# Reading a nanobody interface on a helical ATPase domain

The surface in play here is mostly helical. Two helices lie side by side, with leucines forming a greasy strip between acidic residues, and short loops at their ends add glycines and an arginine. A binder has to cover the grease and answer the charge.

The target is a predicted ATPase from Bordetella, and the sequence may be only one domain of it. The binder is a nanobody, numbered sequentially along the chain shown. Every structure and every verdict on binding below was computed by a model, not measured at the bench.

Target sequence: MSARDEFRKALILLDHGKLGCGEDTLKKAIDMAKQESDPVSLVQALVCLGDLFCETGRPAKARPLLAEALDEQQSCEAQYDDLLAEEFGRARQLCGEQGWAVR

Starting nanobody: QVQLQESGGGLVQAGGSLRLSCAASGSSLRIFYSGWYRQAPGKQRELVAAIRFGGSINYANSVKGRFTISRDNAANTVYLQMNSLKPEDTAVYYCNVKIAVSEIEALSYWGQGTQVTVSS

A model of the two together, with the target as the first chain:
């Protein structure tokens, strides 16, 4: 099972409102994406989990995840900006709503 | 109690455009999923477009490049811009939102639907 497969599983759980199971699955997907050196799945899972924490009243837990996703954007020097445009945009939107500075 | 109000439907000629709106009423809404579905007579309801956790947007293959979903979070409103409309797009369009009410619990809300009719 790849990080990409695990992230897709998490999205299905979240689409059906299974927020707890989705959260656990996103954490697994993040760990797997790091082990596989898969920045696309990593950013997708980080932003999704950060969004979940913000939307469930846990913004302090979201902050490091969203910061890591945006750091990944800079490390990849725009290589994935088109592919991950919605994810990077959402991360910046969430940070802006919380008053957190971003690059 | 959350209520959804769809608007923007109607009759339009093929090739035309419509913009659907779905406004959610309520305070402090934590909407994490906003979607448009449609149902034509005698068919099952199908997903048209959705905005999901993490900003991921999905479209049905039949509407890609013609329809655009967007959201105004301050107004709790989701939009569907429908361009290059075809008679096959004729259906009742339903708004669906999902709202987080705790760390593990979500509630799903549906609008009453708005008719879109595309004449040839």

## The starting interface

In CDR2, Phe53 packed on the target's Leu14, Cys48, Asp51, Leu52 and Glu55, while Arg52 packed on Leu11 and formed a salt bridge with Asp15. The backbone of Gly54 hydrogen-bonded to Asp51. In CDR1, Phe32 sat on Leu19, and the Arg30 side chain reached the backbone of Cys54 and lay against Glu55. In CDR3, Lys98 hydrogen-bonded to the backbone of Asp15, Glu103 paired with Arg58, Ile104 covered Gly20 and Ala106 touched Leu19.

Each round below changed the best design so far, called the reference.

## CDR1 and CDR3 around Leu19

The first round combined Tyr33His + Ile104Tyr. The double mutant was a poorer predicted binder, so the starting design remained the reference. Residue 33 made only slight contact with the target's Asp15 before and after. Ile104 had packed on Gly20; Tyr104 instead formed a backbone-to-backbone hydrogen bond with Leu19. Meanwhile Phe32 moved off Leu19 and onto Glu55, probably a poor exchange for an aromatic ring, though the pair cannot be separated.

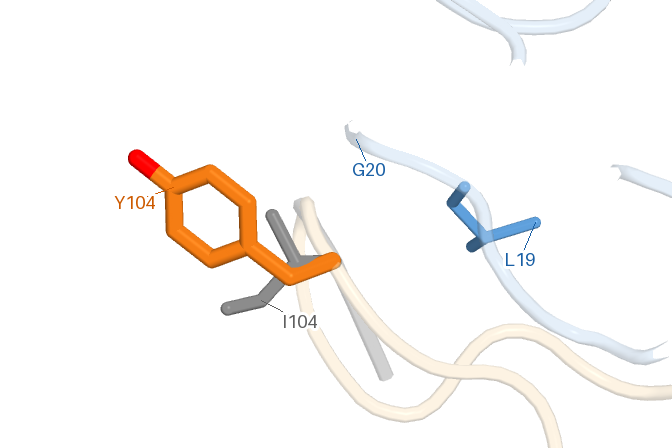
Ile104Tyr near the target's Leu19 and Gly20, with the old side chain in gray, the new one in orange and target residues in blue. Here and below, any dashes link polar atoms that lie close in one sampled model; a bond that most other predictions lack is treated as absent in the text.

Next came Ala100Ile, also in CDR3. It came out behind in the prediction and was not kept. Ala100 had grazed Leu19, Glu55 and Thr56, and Ile100 packed firmly on all three. But Phe32 lost Leu19, Glu103 lost its salt bridge with Arg58, and Ile104 lost Gly20. New contacts from Tyr33 to Asp15 and Asn73 to Gln93 did not make up for this. The likely reason is that the added bulk disturbed its neighbours.

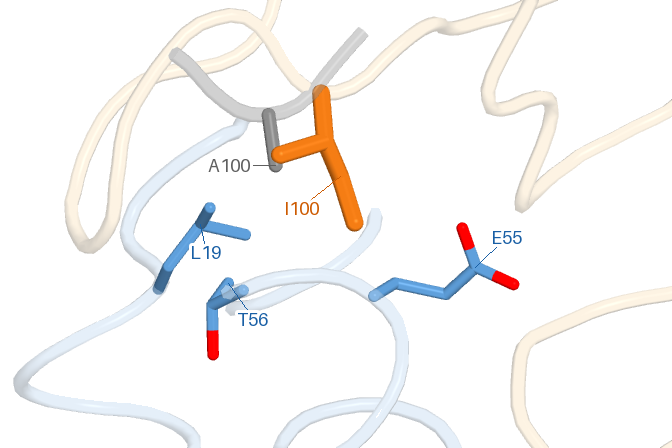
Ala100Ile beside the target's Leu19, Glu55 and Thr56.

## The CDR2 loop over Asp15 and Asp51

Ser56Arg put a long, positive side chain at the edge of CDR2. The model saw essentially no change, and the reference stood. Ser56 had only brushed Glu87, and Arg56 found no lasting partner on the target. A charge that settles on nothing would be expected to add little.

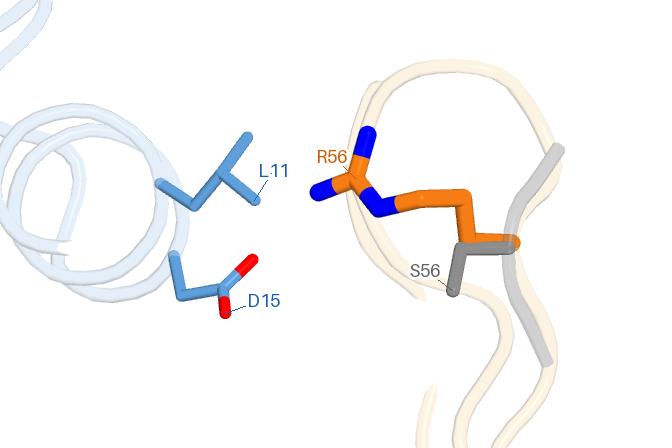
Ser56Arg with the target's Leu11 and Asp15, the old binder laid onto the new pose.

Phe53Tyr + Gly55Pro altered two positions in the same loop. This pair was predicted to destabilize the complex severely, and it was dropped. Phe53 had been the broadest hydrophobic contact, and Gly55 lay lightly against Asp51, Glu86 and Arg90. With both changed, the model could not place the nanobody reliably, so there are no new contacts to interpret. Proline's rigidity may have upset the loop, but tyrosine's added polarity could also have contributed.

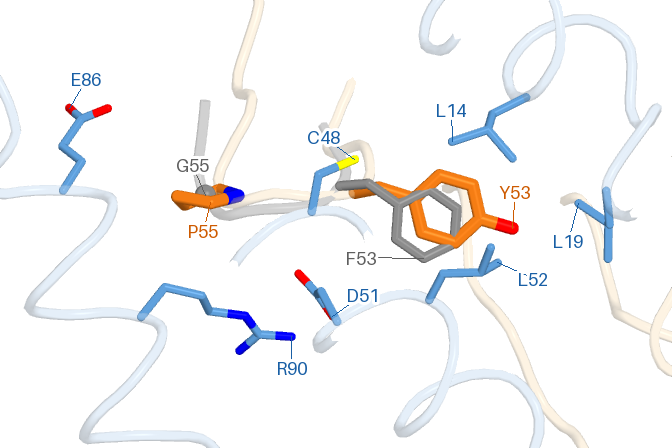
Phe53Tyr and Gly55Pro near the target's Leu14, Leu19, Cys48, Asp51, Leu52, Glu86 and Arg90.

The following round tested Gly54Val. By the model, it was about as likely to bind as the reference, which was left unchanged. The backbone hydrogen bond from Gly54 to Asp51 disappeared, while Val54 packed on Cys48. A plausible reading is that the new hydrophobic contact roughly paid for the lost polar one.

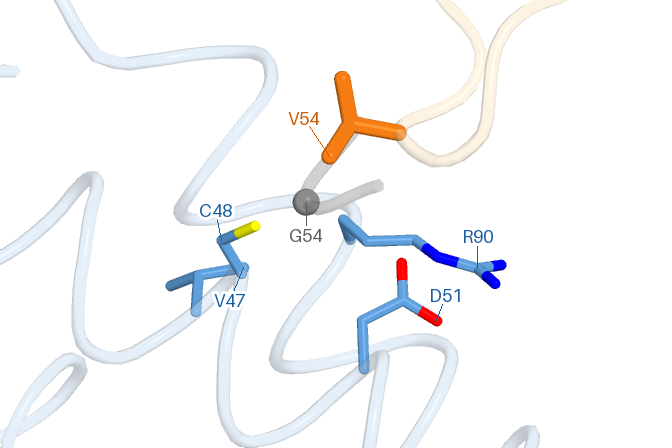
Gly54Val near the target's Val47, Cys48, Asp51 and Arg90.

With Arg52Ile, the positive side chain facing Asp15 became a greasy one. The variant was less likely to bind, by the model, and Arg52 stayed. Ile52 still packed on Leu11 but could not form the salt bridge. Lys98 picked up a salt bridge with Asp15, Phe32 touched Glu55 and Ser56 hydrogen-bonded to Glu87, yet the prediction still fell. The loss of Arg52's own charge beside Asp15 is the simplest inference.

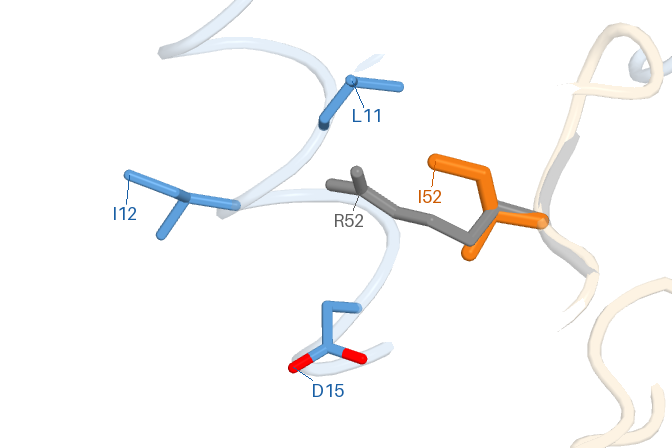
Arg52Ile near the target's Leu11, Ile12 and Asp15.

## Ser102 and Arg30 at the edges

Ser102Arg enlarged a small CDR3 residue. It was a poorer predicted binder, and the reference did not move. Ser102 had lightly touched Leu19 and Thr56; Arg102 held no steady contact with the target. Perhaps a large charged side chain fits badly there, but the contacts show little beyond that small loss.

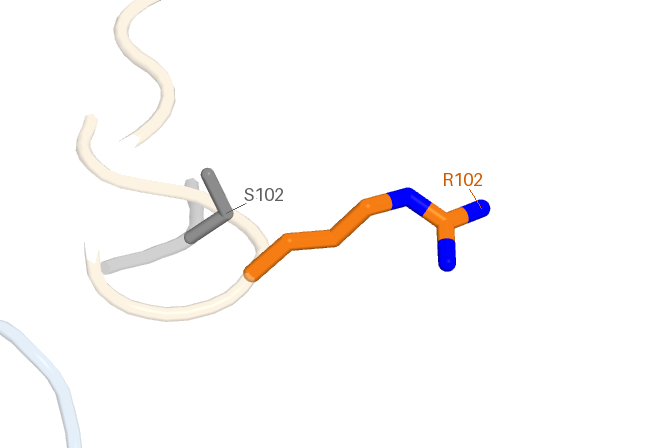
Ser102Arg, with no target residue close enough to be drawn.

Arg30Glu reversed a charge in CDR1. The swap was predicted to destabilize the complex, so Arg30 was retained. The arginine's hydrogen bond to the backbone of Cys54 was gone, and Glu30 lay against Glu55, negative beside negative. Phe32 also came away from Leu19. Repulsion between the two acids probably contributed.

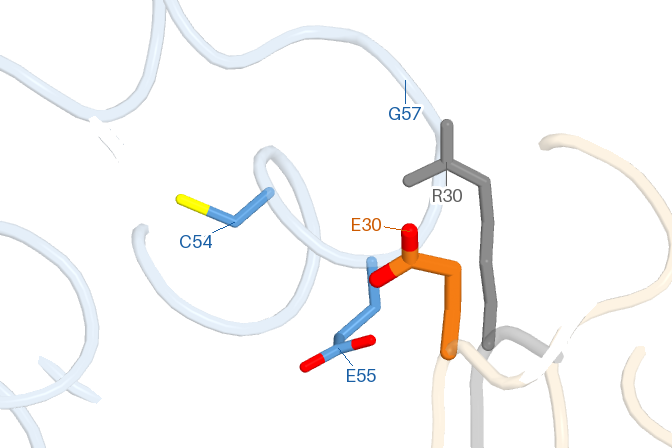
Arg30Glu near the target's Cys54, Glu55 and Gly57.

## CDR2 and Tyr33 facing Asp15

Gly54Met + Ser56Arg changed two CDR2 positions together. The pair came out ahead in the prediction and became the new reference. Met54 packed on Cys48 and Asp51 in place of glycine's backbone hydrogen bond. Arg56 now packed on Leu11 and formed a salt bridge with Asp15, contacts it had not found when introduced alone. Phe32 gained Glu55 and Thr56, while Phe53 lost Glu55. Added hydrophobic cover and a paired charge may both have helped, but Met54 was never tested alone.

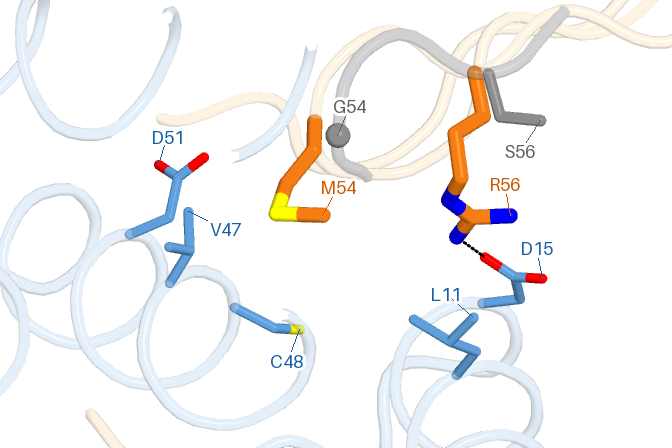
Gly54Met and Ser56Arg near the target's Leu11, Asp15, Val47, Cys48 and Asp51, the old binder laid onto the new pose.

Tyr33Phe then removed a single hydroxyl group from CDR1. The prediction was level with the reference, and the change was not adopted. Both side chains only skimmed Asp15, so the hydroxyl was probably doing little for binding.

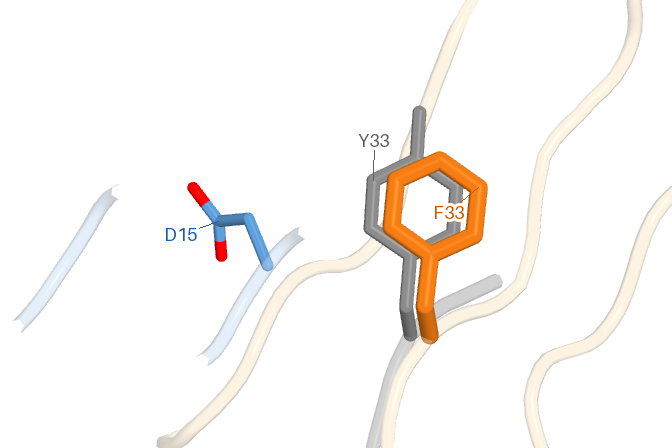
Tyr33Phe beside the target's Asp15.

## CDR3 against Gly20, with CDR2 alongside

Ala100Ile + Ile104Glu brought isoleucine back to position 100 with a new partner. This combination was more likely to bind, by the model, and was carried forward as the reference. Ile100 packed on Leu19, Glu55 and Thr56. Glu104 kept the backbone hydrogen bonds with Leu19 and Gly20 but gave up side-chain packing on Gly20. Arg30 gained a salt bridge with Glu55; Phe32 exchanged Glu55 and Thr56 for Leu14, and Ala106 left Gly17. Since Ala100Ile had done worse alone in the starting design, the context seems to matter, but the gain cannot be assigned to either substitution.

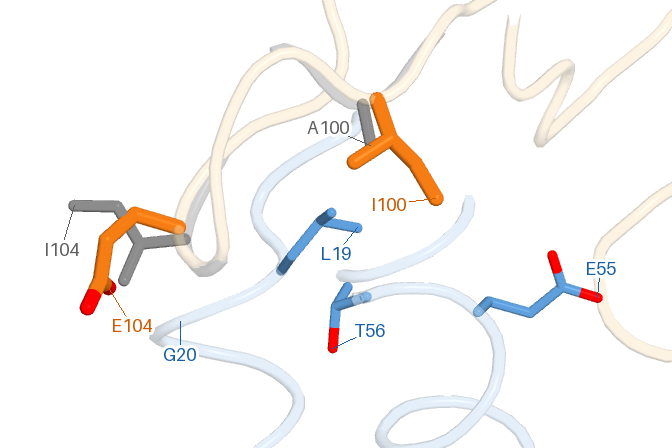
Ala100Ile and Ile104Glu near the target's Leu19, Gly20, Glu55 and Thr56.

Phe53Arg + Arg56Val swapped the character of two CDR2 positions. The result was a poorer predicted binder, and both original residues stayed. Arg53 held Leu14, hydrogen-bonded to the backbone of Cys48 and formed salt bridges with Asp51 and Glu55. Val56, however, lost Leu11 and the Asp15 salt bridge. Arg30 lost its bridge to Glu55, Phe32 left Leu52, and Met54 shifted from Cys48 towards Arg90. New charge pairs evidently did not offset the combined losses.

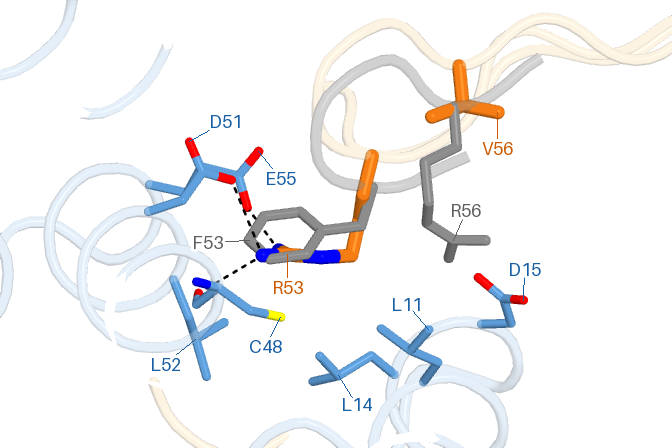
Phe53Arg and Arg56Val near the target's Leu11, Leu14, Asp15, Cys48, Asp51, Leu52 and Glu55.

Glu104Leu + Ala106Asn moved the focus back to CDR3. The pair fell far behind in the prediction and was discarded. Leu104 lost the backbone bonds with Leu19 and Gly20. Ala106 had made a backbone bond with Gly17 and packed on Leu19; Asn106 offered only a side-chain hydrogen bond to Gly17's backbone. Phe32 also lost Leu14, Leu19 and Leu52. Losing so much backbone bonding and greasy contact at once is a likely cause, with the two changes inseparable.

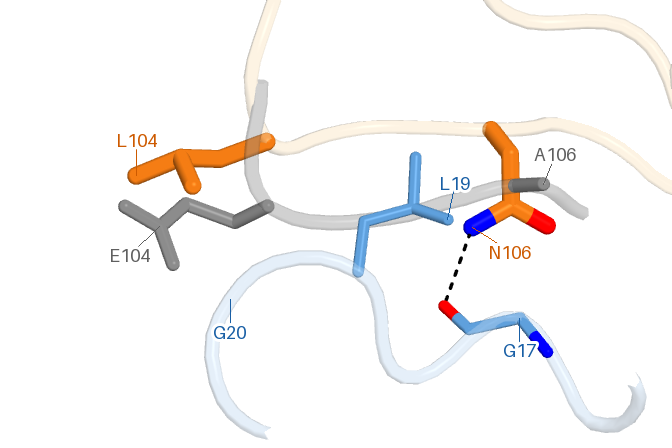
Glu104Leu and Ala106Asn near the target's Gly17, Leu19 and Gly20.

Glu103Asp + Glu104Gly shortened one acid and erased the next. The model rated this pair far less likely to bind, and the reference held. Yet Asp103 still packed on and paired with Arg58, and Gly104 kept both backbone hydrogen bonds. The listed contacts do not explain the fall; glycine's extra flexibility is one possibility.

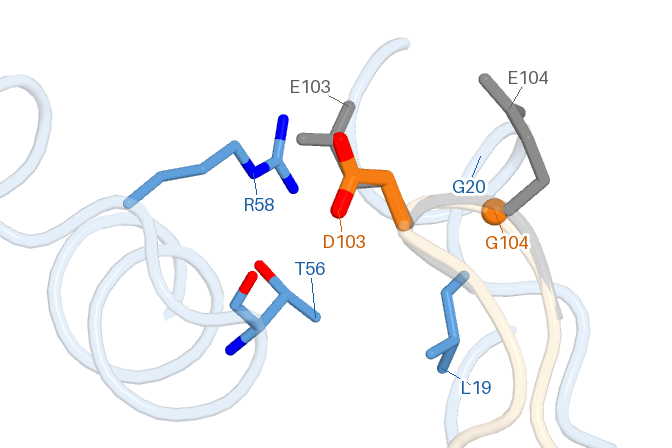
Glu103Asp and Glu104Gly near the target's Leu19, Gly20, Thr56 and Arg58.

## CDR1 and the remaining contacts

Tyr33Ser cut a CDR1 aromatic down to a small polar residue. It was predicted to stabilize the complex and became the new reference. The contacts do not explain why: Ser33 lost even the faint touch on Asp15, and Arg30 lost its salt bridge with Glu55. Reduced bulk may help, which would fit the neutral result for the similarly large phenylalanine.

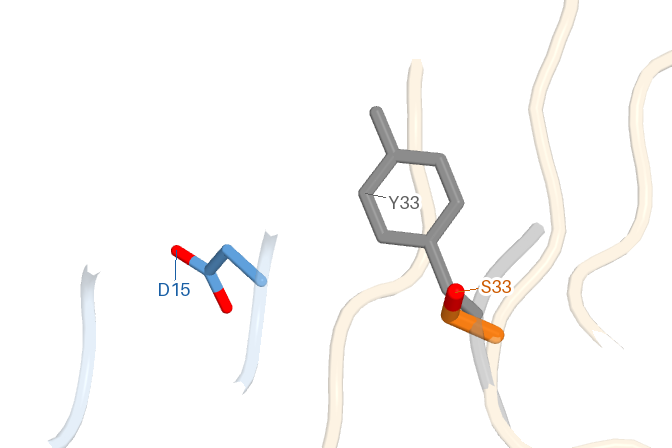
Tyr33Ser beside the target's Asp15.

Glu104Arg reversed the charge at that CDR3 position. No real difference was predicted, and Glu104 remained. Arg104 kept the backbone bonds with Leu19 and Gly20 and added packing on Gly20. The side chain's charge therefore seems to matter little here.

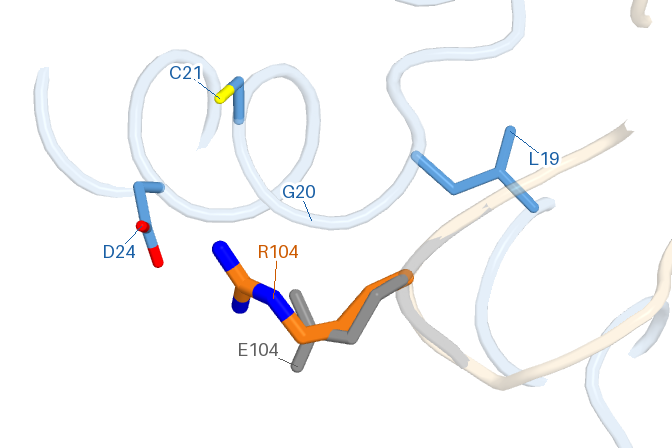
Glu104Arg near the target's Leu19, Gly20, Cys21 and Asp24.

Phe32Glu + Glu104Asp paired a CDR1 change with a CDR3 one. It was a poorer predicted binder and went no further. Glu32 kept Leu19 but lost Leu14 and Leu52, while Asp104 retained the backbone bonds and packed on Gly20. Arg30 regained Glu55. An acid is probably a poor substitute for an aromatic ring among leucines, although the round does not isolate it.

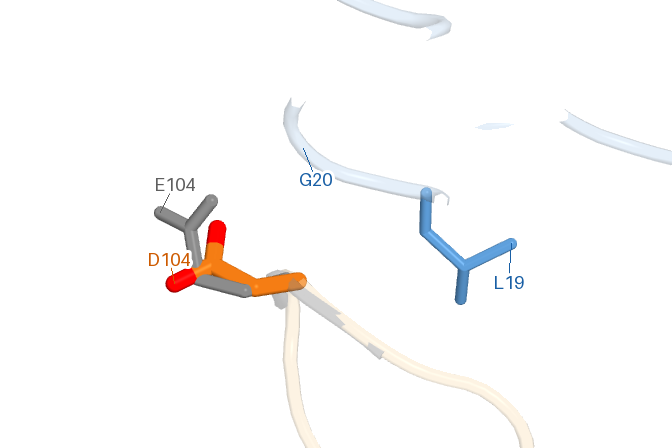
Glu104Asp near the target's Leu19 and Gly20.

Arg52Tyr + Ile100Ala altered CDR2 and CDR3 together. The complex was predicted to be strongly destabilized, so the reference survived. Tyr52 still packed on Asp15, but Ala100 only skimmed Leu19 and Thr56 and lost Glu55. Met54 reached Val47 and Glu104 packed on Gly20, without rescuing the prediction. Lost hydrophobic cover at 100 and lost charge at 52 are both plausible causes.

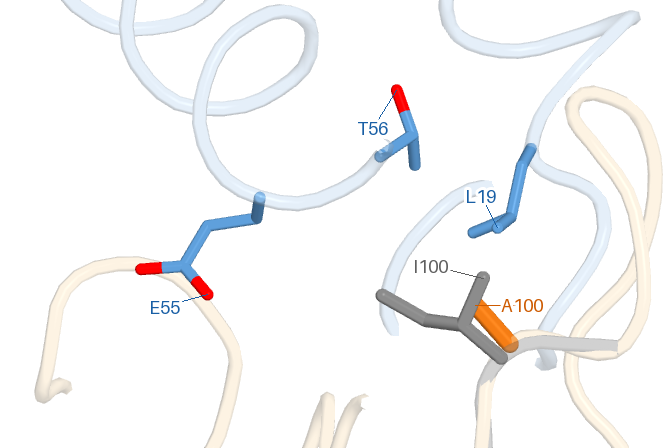
Ile100Ala near the target's Leu19, Glu55 and Thr56.

The overall best was therefore the Tyr33Ser design, which also carries Gly54Met, Ser56Arg, Ala100Ile and Ile104Glu. It is predicted to be a far better binder than the starting nanobody.

Final nanobody: QVQLQESGGGLVQAGGSLRLSCAASGSSLRIFSSGWYRQAPGKQRELVAAIRFMGRINYANSVKGRFTISRDNAANTVYLQMNSLKPEDTAVYYCNVKIIVSEEEALSYWGQGTQVTVSS

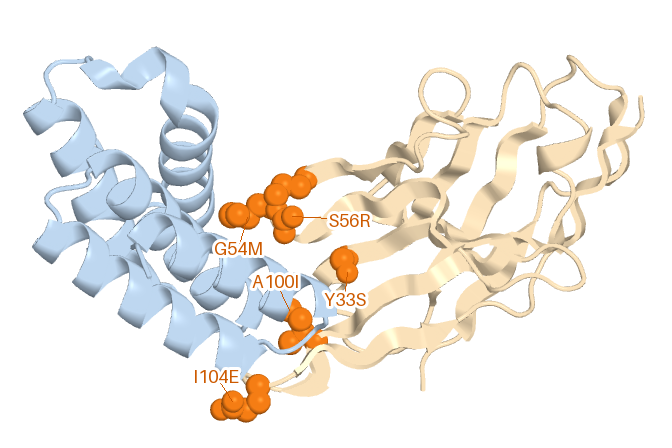
The whole final complex, with the target in pale blue, the binder in pale orange and the side chains that differ from the start shown as orange spheres.

## What this target wants from a binder

The predictions favor hydrophobic side chains over the leucine strip. Phe32 covers Leu14, Leu19 and Leu52, and Phe53 spans Leu14 to Glu55. Every replacement tried at either position came out behind, though always alongside another change. Met54 and Ile100 belong to the best design, but isoleucine at 100 was unfavorable in the original setting, so its neighbours count.

Around Asp15, they favor positive charge: Arg52 was better than isoleucine, and Arg56 pays off when it actually reaches the acid. At position 30, arginine suits the surface near Glu55 better than glutamate does.

In CDR3, Glu103 pairs with Arg58, and the backbone at 104 bonds with Leu19 and Gly20. Position 104 tolerates either glutamate or arginine, so holding that backbone in place appears to matter more than charge. Small residues look best at 33, 102 and 106, with the evidence at 106 clouded by a paired change.

What to avoid, on these predictions, is an acid facing Glu55, a bulky charge at 102, and the combination of tyrosine at 53 with proline at 55. A new contact is not enough by itself; it also has to leave the neighbouring ones intact.